Our target is a bacterial protein containing a DUF4248 domain. The site is a patch of helices and neighbouring loops that takes in the very end of the chain, and the binder is a nanobody.

Target sequence: MENSLNQNKVWGWGELALMYFPNISQKSATMQLLKWIRVSDELVGQLEKSGWHPGKKYLTPRQKDYIVGHLGEP

Starting nanobody: QVQLVETGGGLVQAGGSLRLSCATSGFTLSKYAMGWYRQAPGKERELVASIFPSGVTDYADSVKGRFTISRDNAKNTISLEMNSLKPDDTAVYYCNIATSRGSDEANWGQGTQVTVSS

A model of the two together, with the target as the first chain:
Amino acid sequence: MENSLNQNKVWGWGELALMYFPNISQKSATMQLLKWIRVSDELVGQLEKSGWHPGKKYLTPRQKDYIVGHLGEP
Amino acid sequence: QVQLVETGGGLVQAGGSLRLSCATSGFTLSKYAMGWYRQAPGKERELVASIFPSGVTDYADSVKGRFTISRDNAKNTISLEMNSLKPDDTAVYYCNIATSRGSDEANWGQGTQVTVSS
């Protein structure tokens, strides 16, 4: 039984950003991740349709999956 | 083991062009954001171009409009087409995974030198 529980976890926005950019401050990591998200109009649209917006502290599993699918594995 | 091998550098006159190539192995290229970085003597390595699994690209302001990053997943290669080169582009160029684990110092290749003469 592989990590199915982790696939349904609610991710912290800062937590995900630090997985992408672990060697800088959380503030810098979240700014950089947001910049990357905004490069893709398609990703922005998917996130907005699912209820995500800048300033939210948490991501649903679906929102995390959109980000990872577009930007790649952290 | 992640391996990254950069080629295609050389000496060119200002205004010239070069195409760099990066052979990748040890990971599934299609699943990761990839970047080209450069490091001039006495400076920190800087990210100049990124390409995401979605195909979207992003560039540093200093190279936007002049450099083009591309990916060929079937050949496990990432390329950087560099046009309108300037002396300030002189650096060793490296490719790497652009996110978390790719920044590990152990993953960097030897790079390829680009020298732009005025």

Residues are numbered sequentially along each chain, not by an antibody scheme. Every structure and binding effect here is computed, and only experiments could confirm them. Each step changes residues in the nanobody and is compared with the incumbent, the best design so far.

## Step 1: positions 54 and 58

We begin in CDR2 with Ser54Phe and Asp58Glu. Ser54 hydrogen-bonds to the backbone of the target's His70, and Asp58 rests against the target's Val39. Together the changes are predicted to impair binding severely. No reliable pose emerges, perhaps because a phenyl ring is too bulky for the serine's place.

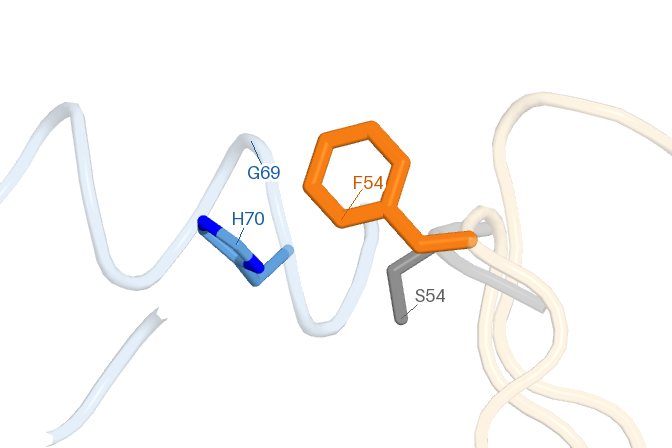
Ser54Phe beside the target's Gly69 and His70, with the old side chain gray, the new one orange and target residues blue. Here and below, any dashes link polar atoms that lie close in one sampled model; a bond that most other predictions lack is treated as absent in the text.

## Step 2: positions 52, 56 and 103

Next come Phe52Leu, Val56Pro and, in CDR3, Ser103Glu. On the target, Phe52 touches Trp36 and Leu71, Val56 touches Val39 and Ser40, and Ser103 hydrogen-bonds to Asn23. This combination is expected to hurt. Its placement is too uncertain to say which change is responsible.

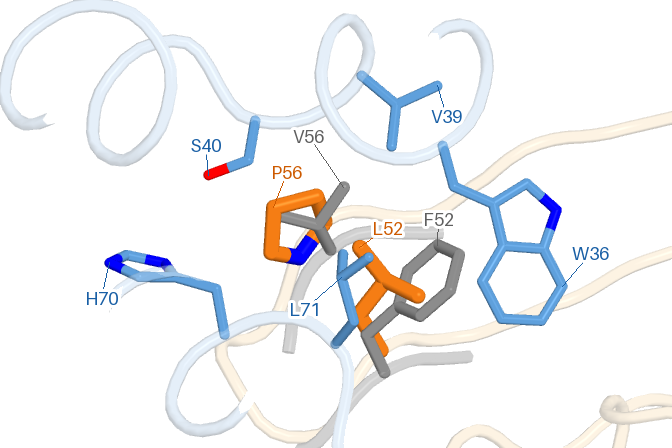
Phe52Leu and Val56Pro near the target's Trp36, Val39, Ser40 and Leu71.

## Step 3: positions 52 and 100

Phe52Trp enlarges the ring against the target's Trp36 and Leu71. Ser100Glu replaces a CDR3 residue bonded backbone to backbone with the target's Tyr20. Predicted binding is about the same, so the incumbent stays. The tryptophan also reaches the target's Val39, Ser40, Leu43 and His70, but positions 54 and 100 lose their backbone-to-backbone bonds. Gains and losses may cancel.

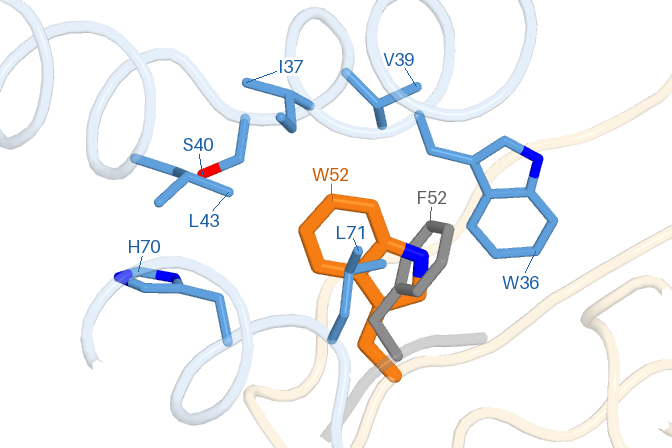
Phe52Trp among the target's Trp36, Val39, Leu43 and Leu71.

## Step 4: positions 53 and 99

Now take Pro53Asn and Thr99Ile. The proline lies against the target's Leu71 and Gly72, the threonine against its Tyr20 and Trp36. The pair is predicted to impair binding. Asn53 adds backbone bonds to the target's His70 and Leu71 but gives up the Leu71 packing, while Ile99 trades Trp36 for Pro74. The lost hydrophobic contact may outweigh the new bonds.

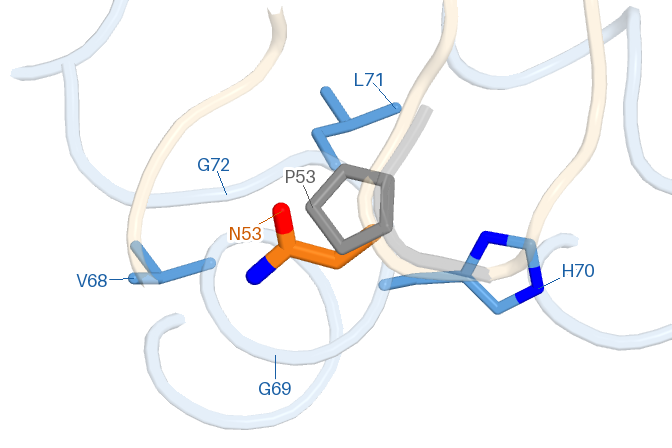
Pro53Asn alongside the target's Val68 to Gly72.

## Step 5: positions 32, 52 and 58

Here we have Tyr32Leu in CDR1, with Phe52Leu and Asp58Ser. The old residues touch the target at Glu73, at Trp36 and Leu71, and at Val39, respectively. We expect this to hurt badly, and the model finds no convincing pose. Removing both aromatic rings may leave too little contact surface.

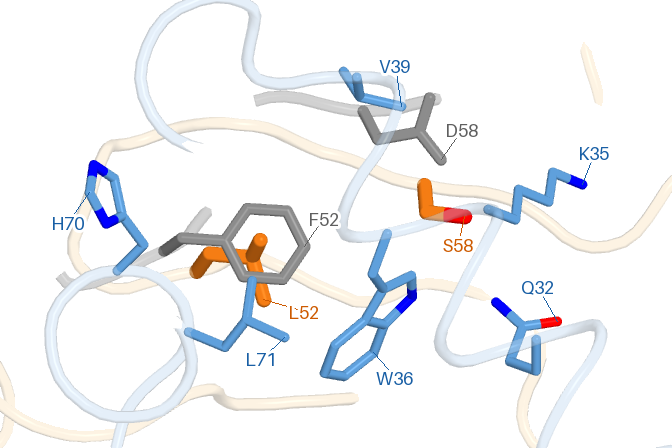
Phe52Leu and Asp58Ser near the target's Lys35, Trp36, Val39 and Leu71.

## Step 6: positions 52 and 98

Phe52Pro and Ala98Val alter residues that both lean on the target's Trp36. The prediction is a severe impairment of binding, without a dependable pose. Proline probably cannot fill the ring's space, and valine may crowd the tryptophan.

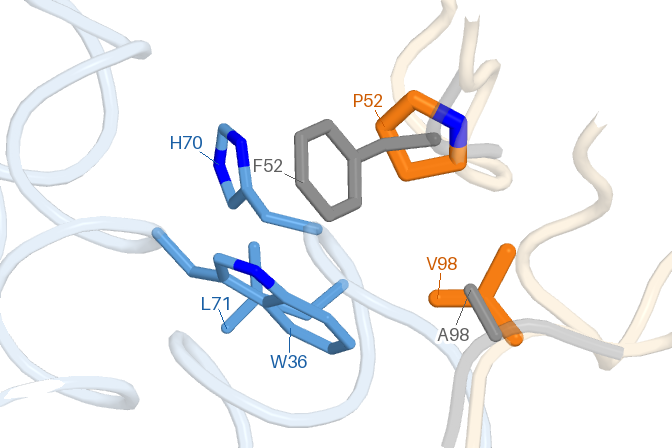
Phe52Pro and Ala98Val around the target's Trp36, His70 and Leu71.

## Step 7: positions 50 and 100

Ser50Pro changes a CDR2 residue with no consistent target contact, and Ser100Arg changes the backbone partner of the target's Tyr20. This is expected to help, and both changes enter the incumbent. Arg100 keeps the backbone bond and adds contact with the target's Pro22. Pro50 still has no lasting contact, though it might stiffen the start of CDR2.

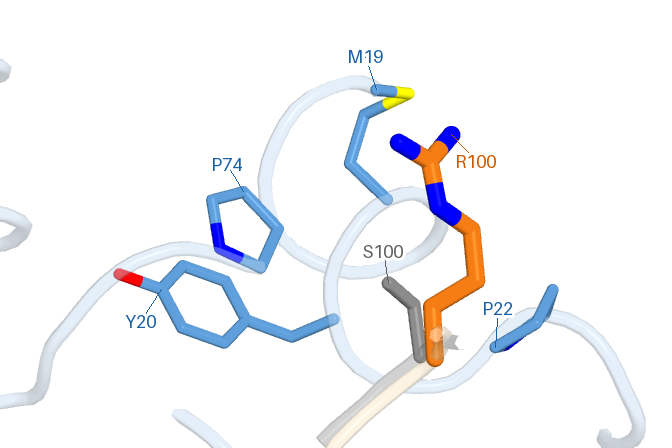
Ser100Arg near the target's Met19, Tyr20 and Pro22.

## Step 8: positions 31, 53 and 100

Consider Lys31Arg, Pro53Thr and Arg100Gly. On the target, Lys31 touches Glu73 and bonds to its backbone, Pro53 meets Leu71 and Gly72, and Arg100 meets Tyr20 and Pro22. The trio is predicted to improve binding and is carried forward.

Thr53 keeps the proline's packing and hydrogen-bonds to the target's backbone from Gly69 to Gly72. Unlike proline, threonine offers a backbone NH and a hydroxyl, which probably suit these exposed backbone groups. Arg31 adds a salt bridge to the target's Glu2, and Gly100 holds the Tyr20 bond without a side chain. Any of them could contribute.

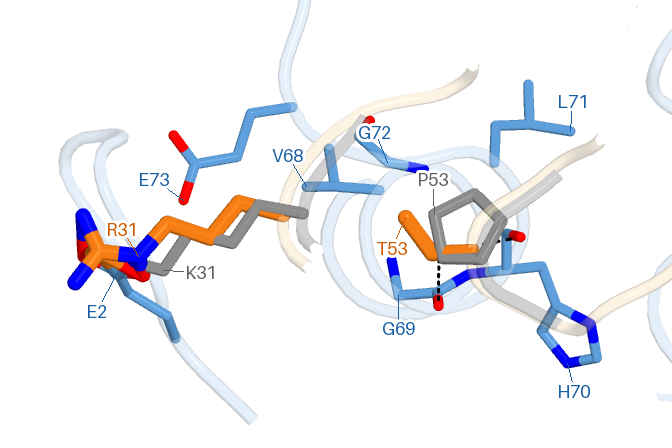
Pro53Thr and Lys31Arg with the target's Glu2 and Val68 to Glu73.

## Step 9: positions 33 and 99

We turn to Ala33Pro in CDR1 and Thr99Ser. Ala33 now only grazes the target's Leu71 and Gly72. Thr99 touches the target's Tyr20, Trp36 and Pro74 and bonds to the Glu73 backbone. The changes are expected to help, giving a new incumbent.

Pro33 nestles against the target's Trp36, Leu71 and Gly72, plausibly filling a gap. Ser99 gives up Trp36 but keeps the rest, and Gly100 gains a backbone bond to the target's Met19.

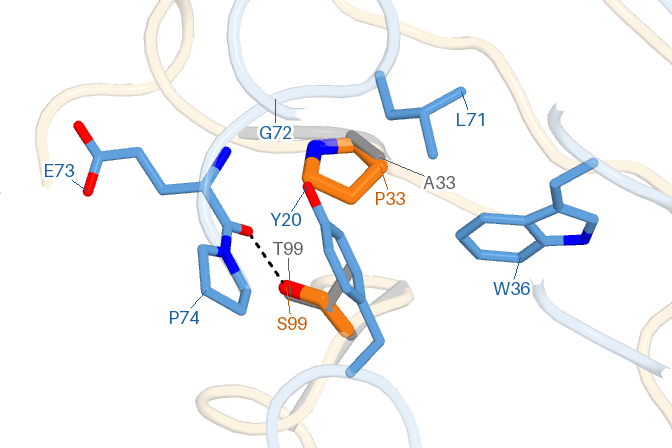
Thr99Ser and Ala33Pro among the target's Tyr20, Trp36 and Leu71 to Pro74.

## Step 10: positions 52 and 100

Phe52Ala removes the ring touching the target's Trp36, Val39 and Leu71, while Gly100Arg replaces the backbone partner of its Met19 and Tyr20. Binding is predicted to be greatly impaired. Ala52 reaches only Leu71, and Arg100 loses the Tyr20 bond. Since an earlier incumbent carried Arg100, the missing ring is the likelier cause.

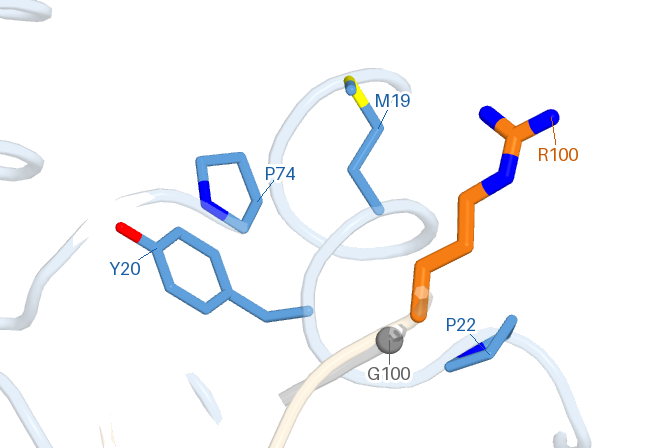
Gly100Arg near the target's Met19, Tyr20 and Pro22.

## Step 11: positions 33 and 54

The changes are Pro33Ala and Ser54Gln. Pro33 sits against the target's Trp36, Leu71 and Gly72, and Ser54 bonds to its His70. These are expected to hurt considerably. Alanine only brushes the proline's partners, and the Gly100 bond to the target's Met19 goes. Gln54 still finds backbone bonds, so looser packing at 33 is a plausible explanation.

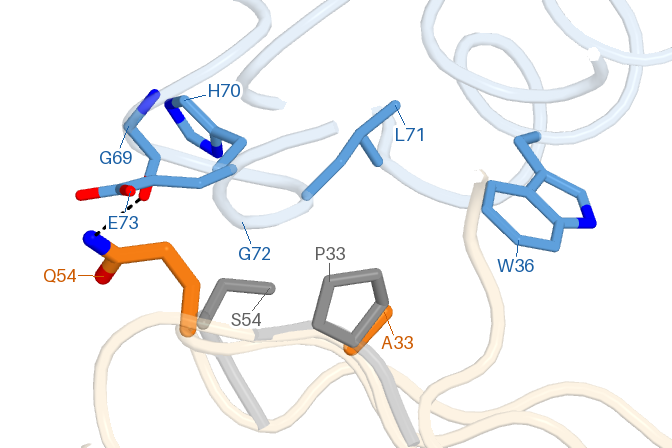
Pro33Ala and Ser54Gln beside the target's Trp36 and Gly69 to Glu73.

## Step 12: positions 31, 53 and 99

Arg31Lys, Thr53Pro and Ser99Thr restore starting residues. Arg31 now forms its salt bridge with the target's Glu73, Thr53 bonds along the target's Gly69 to Gly72, and Ser99 bonds to the Glu73 backbone. The set is predicted to impair binding sharply. The salt bridge disappears, and Thr99 bonds to the target's Pro74 instead. Pro53 keeps its packing but makes no hydrogen bonds, probably a costly loss.

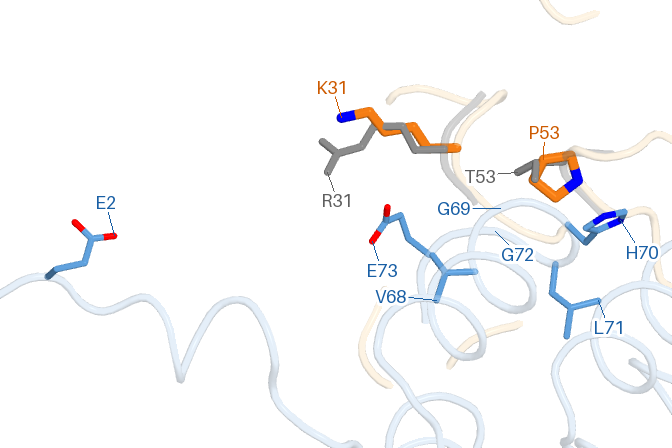
Thr53Pro and Arg31Lys with the target's Glu2 and Val68 to Glu73.

## Step 13: positions 31 and 103

Arg31Gly removes the side chain paired with the target's Glu73, and Ser103Phe enlarges one that skims its Pro22 and Asn23. Little change in binding is expected, and neither is kept. Gly31 retains the backbone bond, while Phe103 lies against the target's Phe21 to Asn23. That added surface may offset the lost salt bridge and some lost Thr53 contacts.

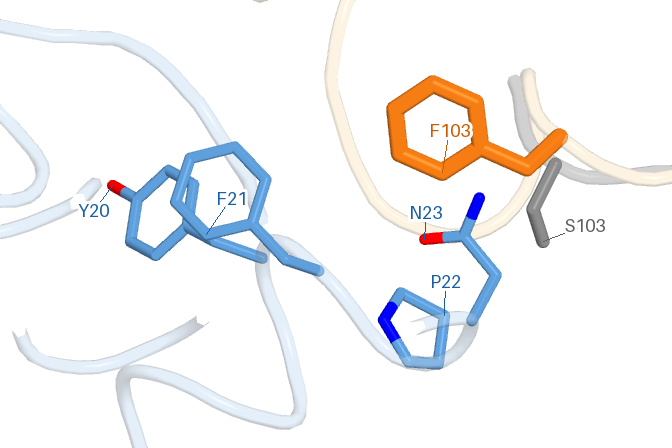
Ser103Phe beside the target's Tyr20 to Asn23.

## Step 14: positions 31 and 99

Now Arg31Lys and Ser99Thr come without a change at 53. Both old side chains engage the target's Glu73. The pair is expected to hurt, though less than step 12, which supports a contribution from Thr53. The salt bridge goes, as do the bonds from position 99 to the target's Glu73 and from Gly100 to its Met19. Threonine's extra methyl may nudge CDR3 out of place.

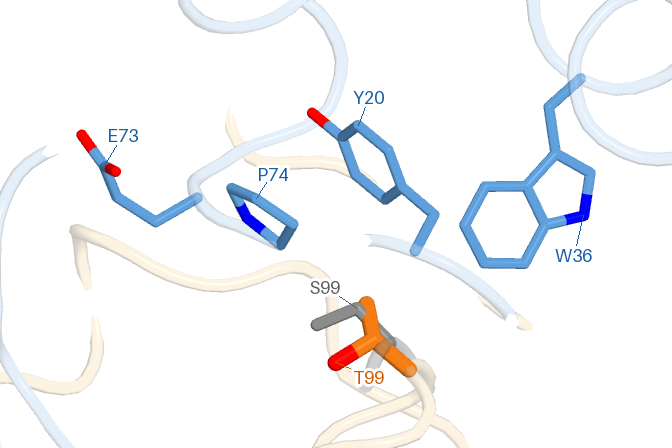
Ser99Thr among the target's Tyr20, Trp36, Glu73 and Pro74.

## Step 15: positions 32 and 53

Tyr32Glu replaces the ring against the target's Glu73, and Thr53Gln lengthens the residue bonded along its Gly69 to Gly72. A large impairment of binding is predicted. Glu32 makes only glancing contact and may repel Glu73. Gln53 keeps only backbone-to-backbone bonds and, like Asn53 earlier, loses the packing against the target's Leu71.

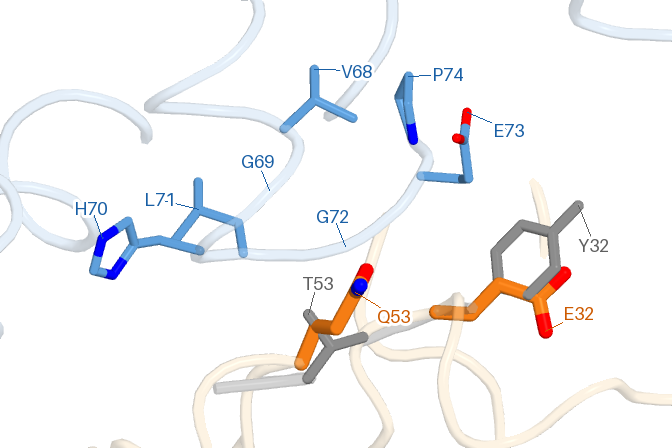
Thr53Gln and Tyr32Glu along the target's Val68 to Pro74.

## Step 16: positions 52 and 58

Phe52Tyr and Asp58Tyr alter residues that share the target's Val39, with Phe52 also touching Trp36 and Leu71. This is expected to hurt a great deal. The nanobody adopts a different pose, in which neither tyrosine holds a contact. A hydroxyl in the hydrophobic patch or extra bulk at 58 could be responsible.

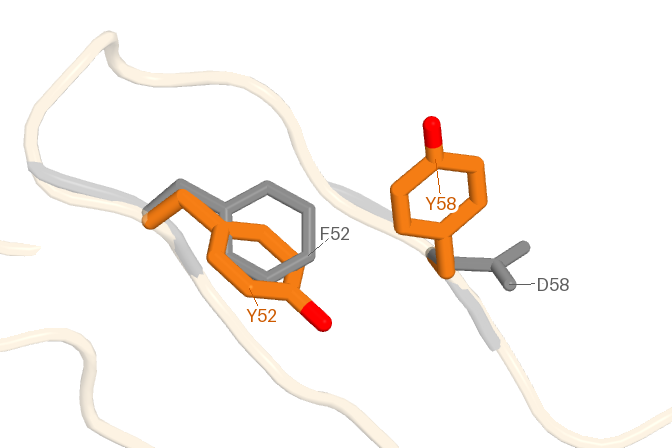
Phe52Tyr and Asp58Tyr, with the earlier binder overlaid on the new pose and no target residue near enough to draw.

## Step 17: positions 31 and 101

Next are Arg31Ser, at the salt bridge to the target's Glu73, and Arg101Lys, at a CDR3 residue that grazes its Pro74. Predicted binding is essentially unchanged, and the incumbent stands. Ser31 keeps the backbone bond, and Lys101 stays peripheral. As in step 13, the salt bridge seems dispensable.

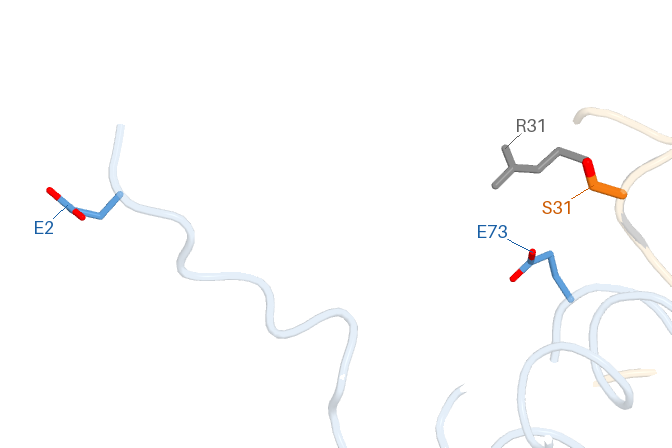
Arg31Ser near the target's Glu2 and Glu73.

## Step 18: positions 58 and 103

Asp58Lys reverses a charge beside the target's Val39, and Ser103Gly trims a residue lightly touching its Pro22 and Asn23. We expect these changes to hurt. Lys58 still meets Val39, Gly103 loses contact, and the Gly100 bond to the target's Met19 disappears. Repulsion from the target's nearby Lys35 is possible, but the contacts do not settle it.

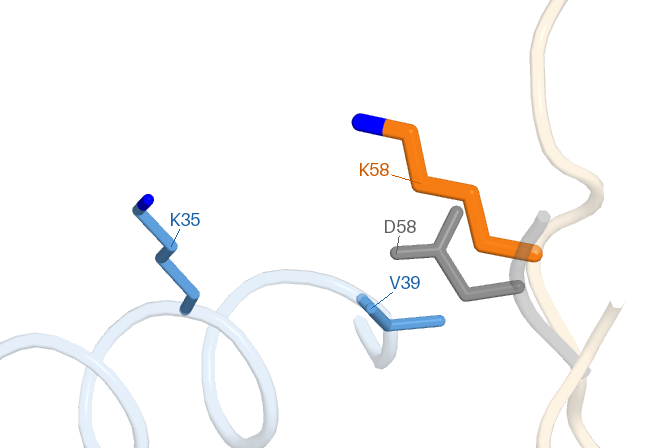
Asp58Lys near the target's Lys35 and Val39.

## Step 19: positions 31 and 33

Arg31Lys, at the target's Glu73, is paired with Pro33Met, at its Trp36, Leu71 and Gly72. They are predicted to impair binding heavily. Lys31 keeps only the backbone bond, and Met33 reaches the target's Tyr20 but leaves Gly72. Ala98 loses the target's Trp36 and Gly100 its Met19, suggesting that the longer methionine displaces CDR3.

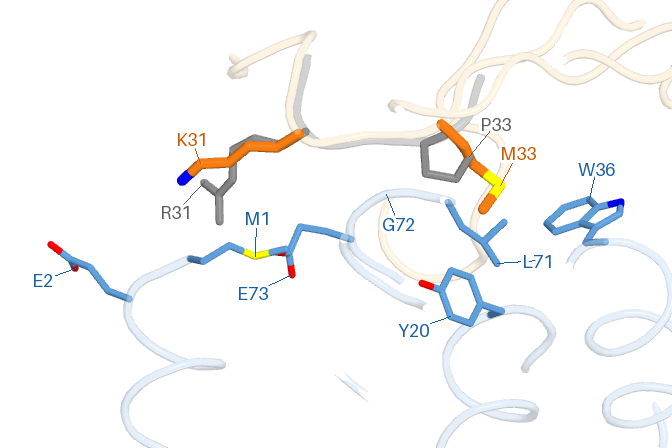
Pro33Met and Arg31Lys near the target's Tyr20, Trp36, Leu71 and Glu73.

## The overall design

The best design is the incumbent from step 9, carrying Lys31Arg, Ala33Pro, Ser50Pro, Pro53Thr, Thr99Ser and Ser100Gly. It is predicted to bind far better than the starting nanobody, with a confidently modelled interface.

Final sequence: QVQLVETGGGLVQAGGSLRLSCATSGFTLSRYPMGWYRQAPGKERELVAPIFTSGVTDYADSVKGRFTISRDNAKNTISLEMNSLKPDDTAVYYCNIASGRGSDEANWGQGTQVTVSS

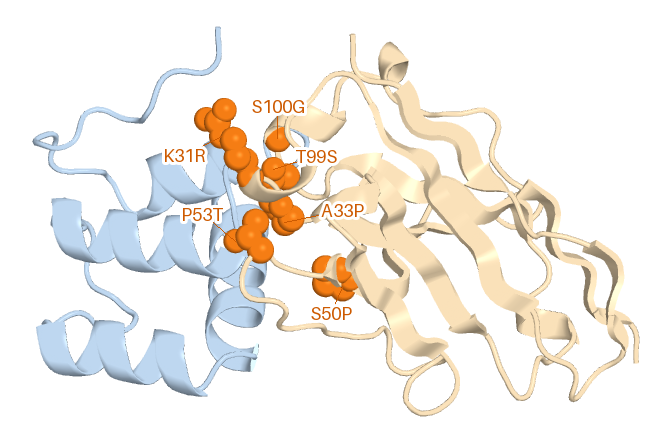
The final complex, with the target pale blue, the nanobody pale orange and side chains that differ from the start as orange spheres.

So what does this target want? Because changes came in groups, single-residue preferences remain inferences. The predictions favor close hydrophobic packing around the target's Trp36, Val39 and Leu71. The nanobody supplies a nonpolar aromatic ring at 52, a compact proline at 33 and alanine at 98, with Pro50 also reaching Trp36 in the final model.

They also favor small hydroxyl-bearing residues that bond to the target's backbone: Thr53 and Ser54 along Gly69 to Gly72, and Ser99 at Glu73. The nanobody's Tyr32 rests against that glutamate, and Gly100 pairs with the target's Met19 and Tyr20. Position 31 appears to serve mainly through its backbone.

The predictions argue against shrinking the ring at 52, moving away from proline at 33, enlarging 53, 54 or 99, and putting an acid at 32. Every design that replaces Asp58 is also predicted to bind less well, so it is best left in place.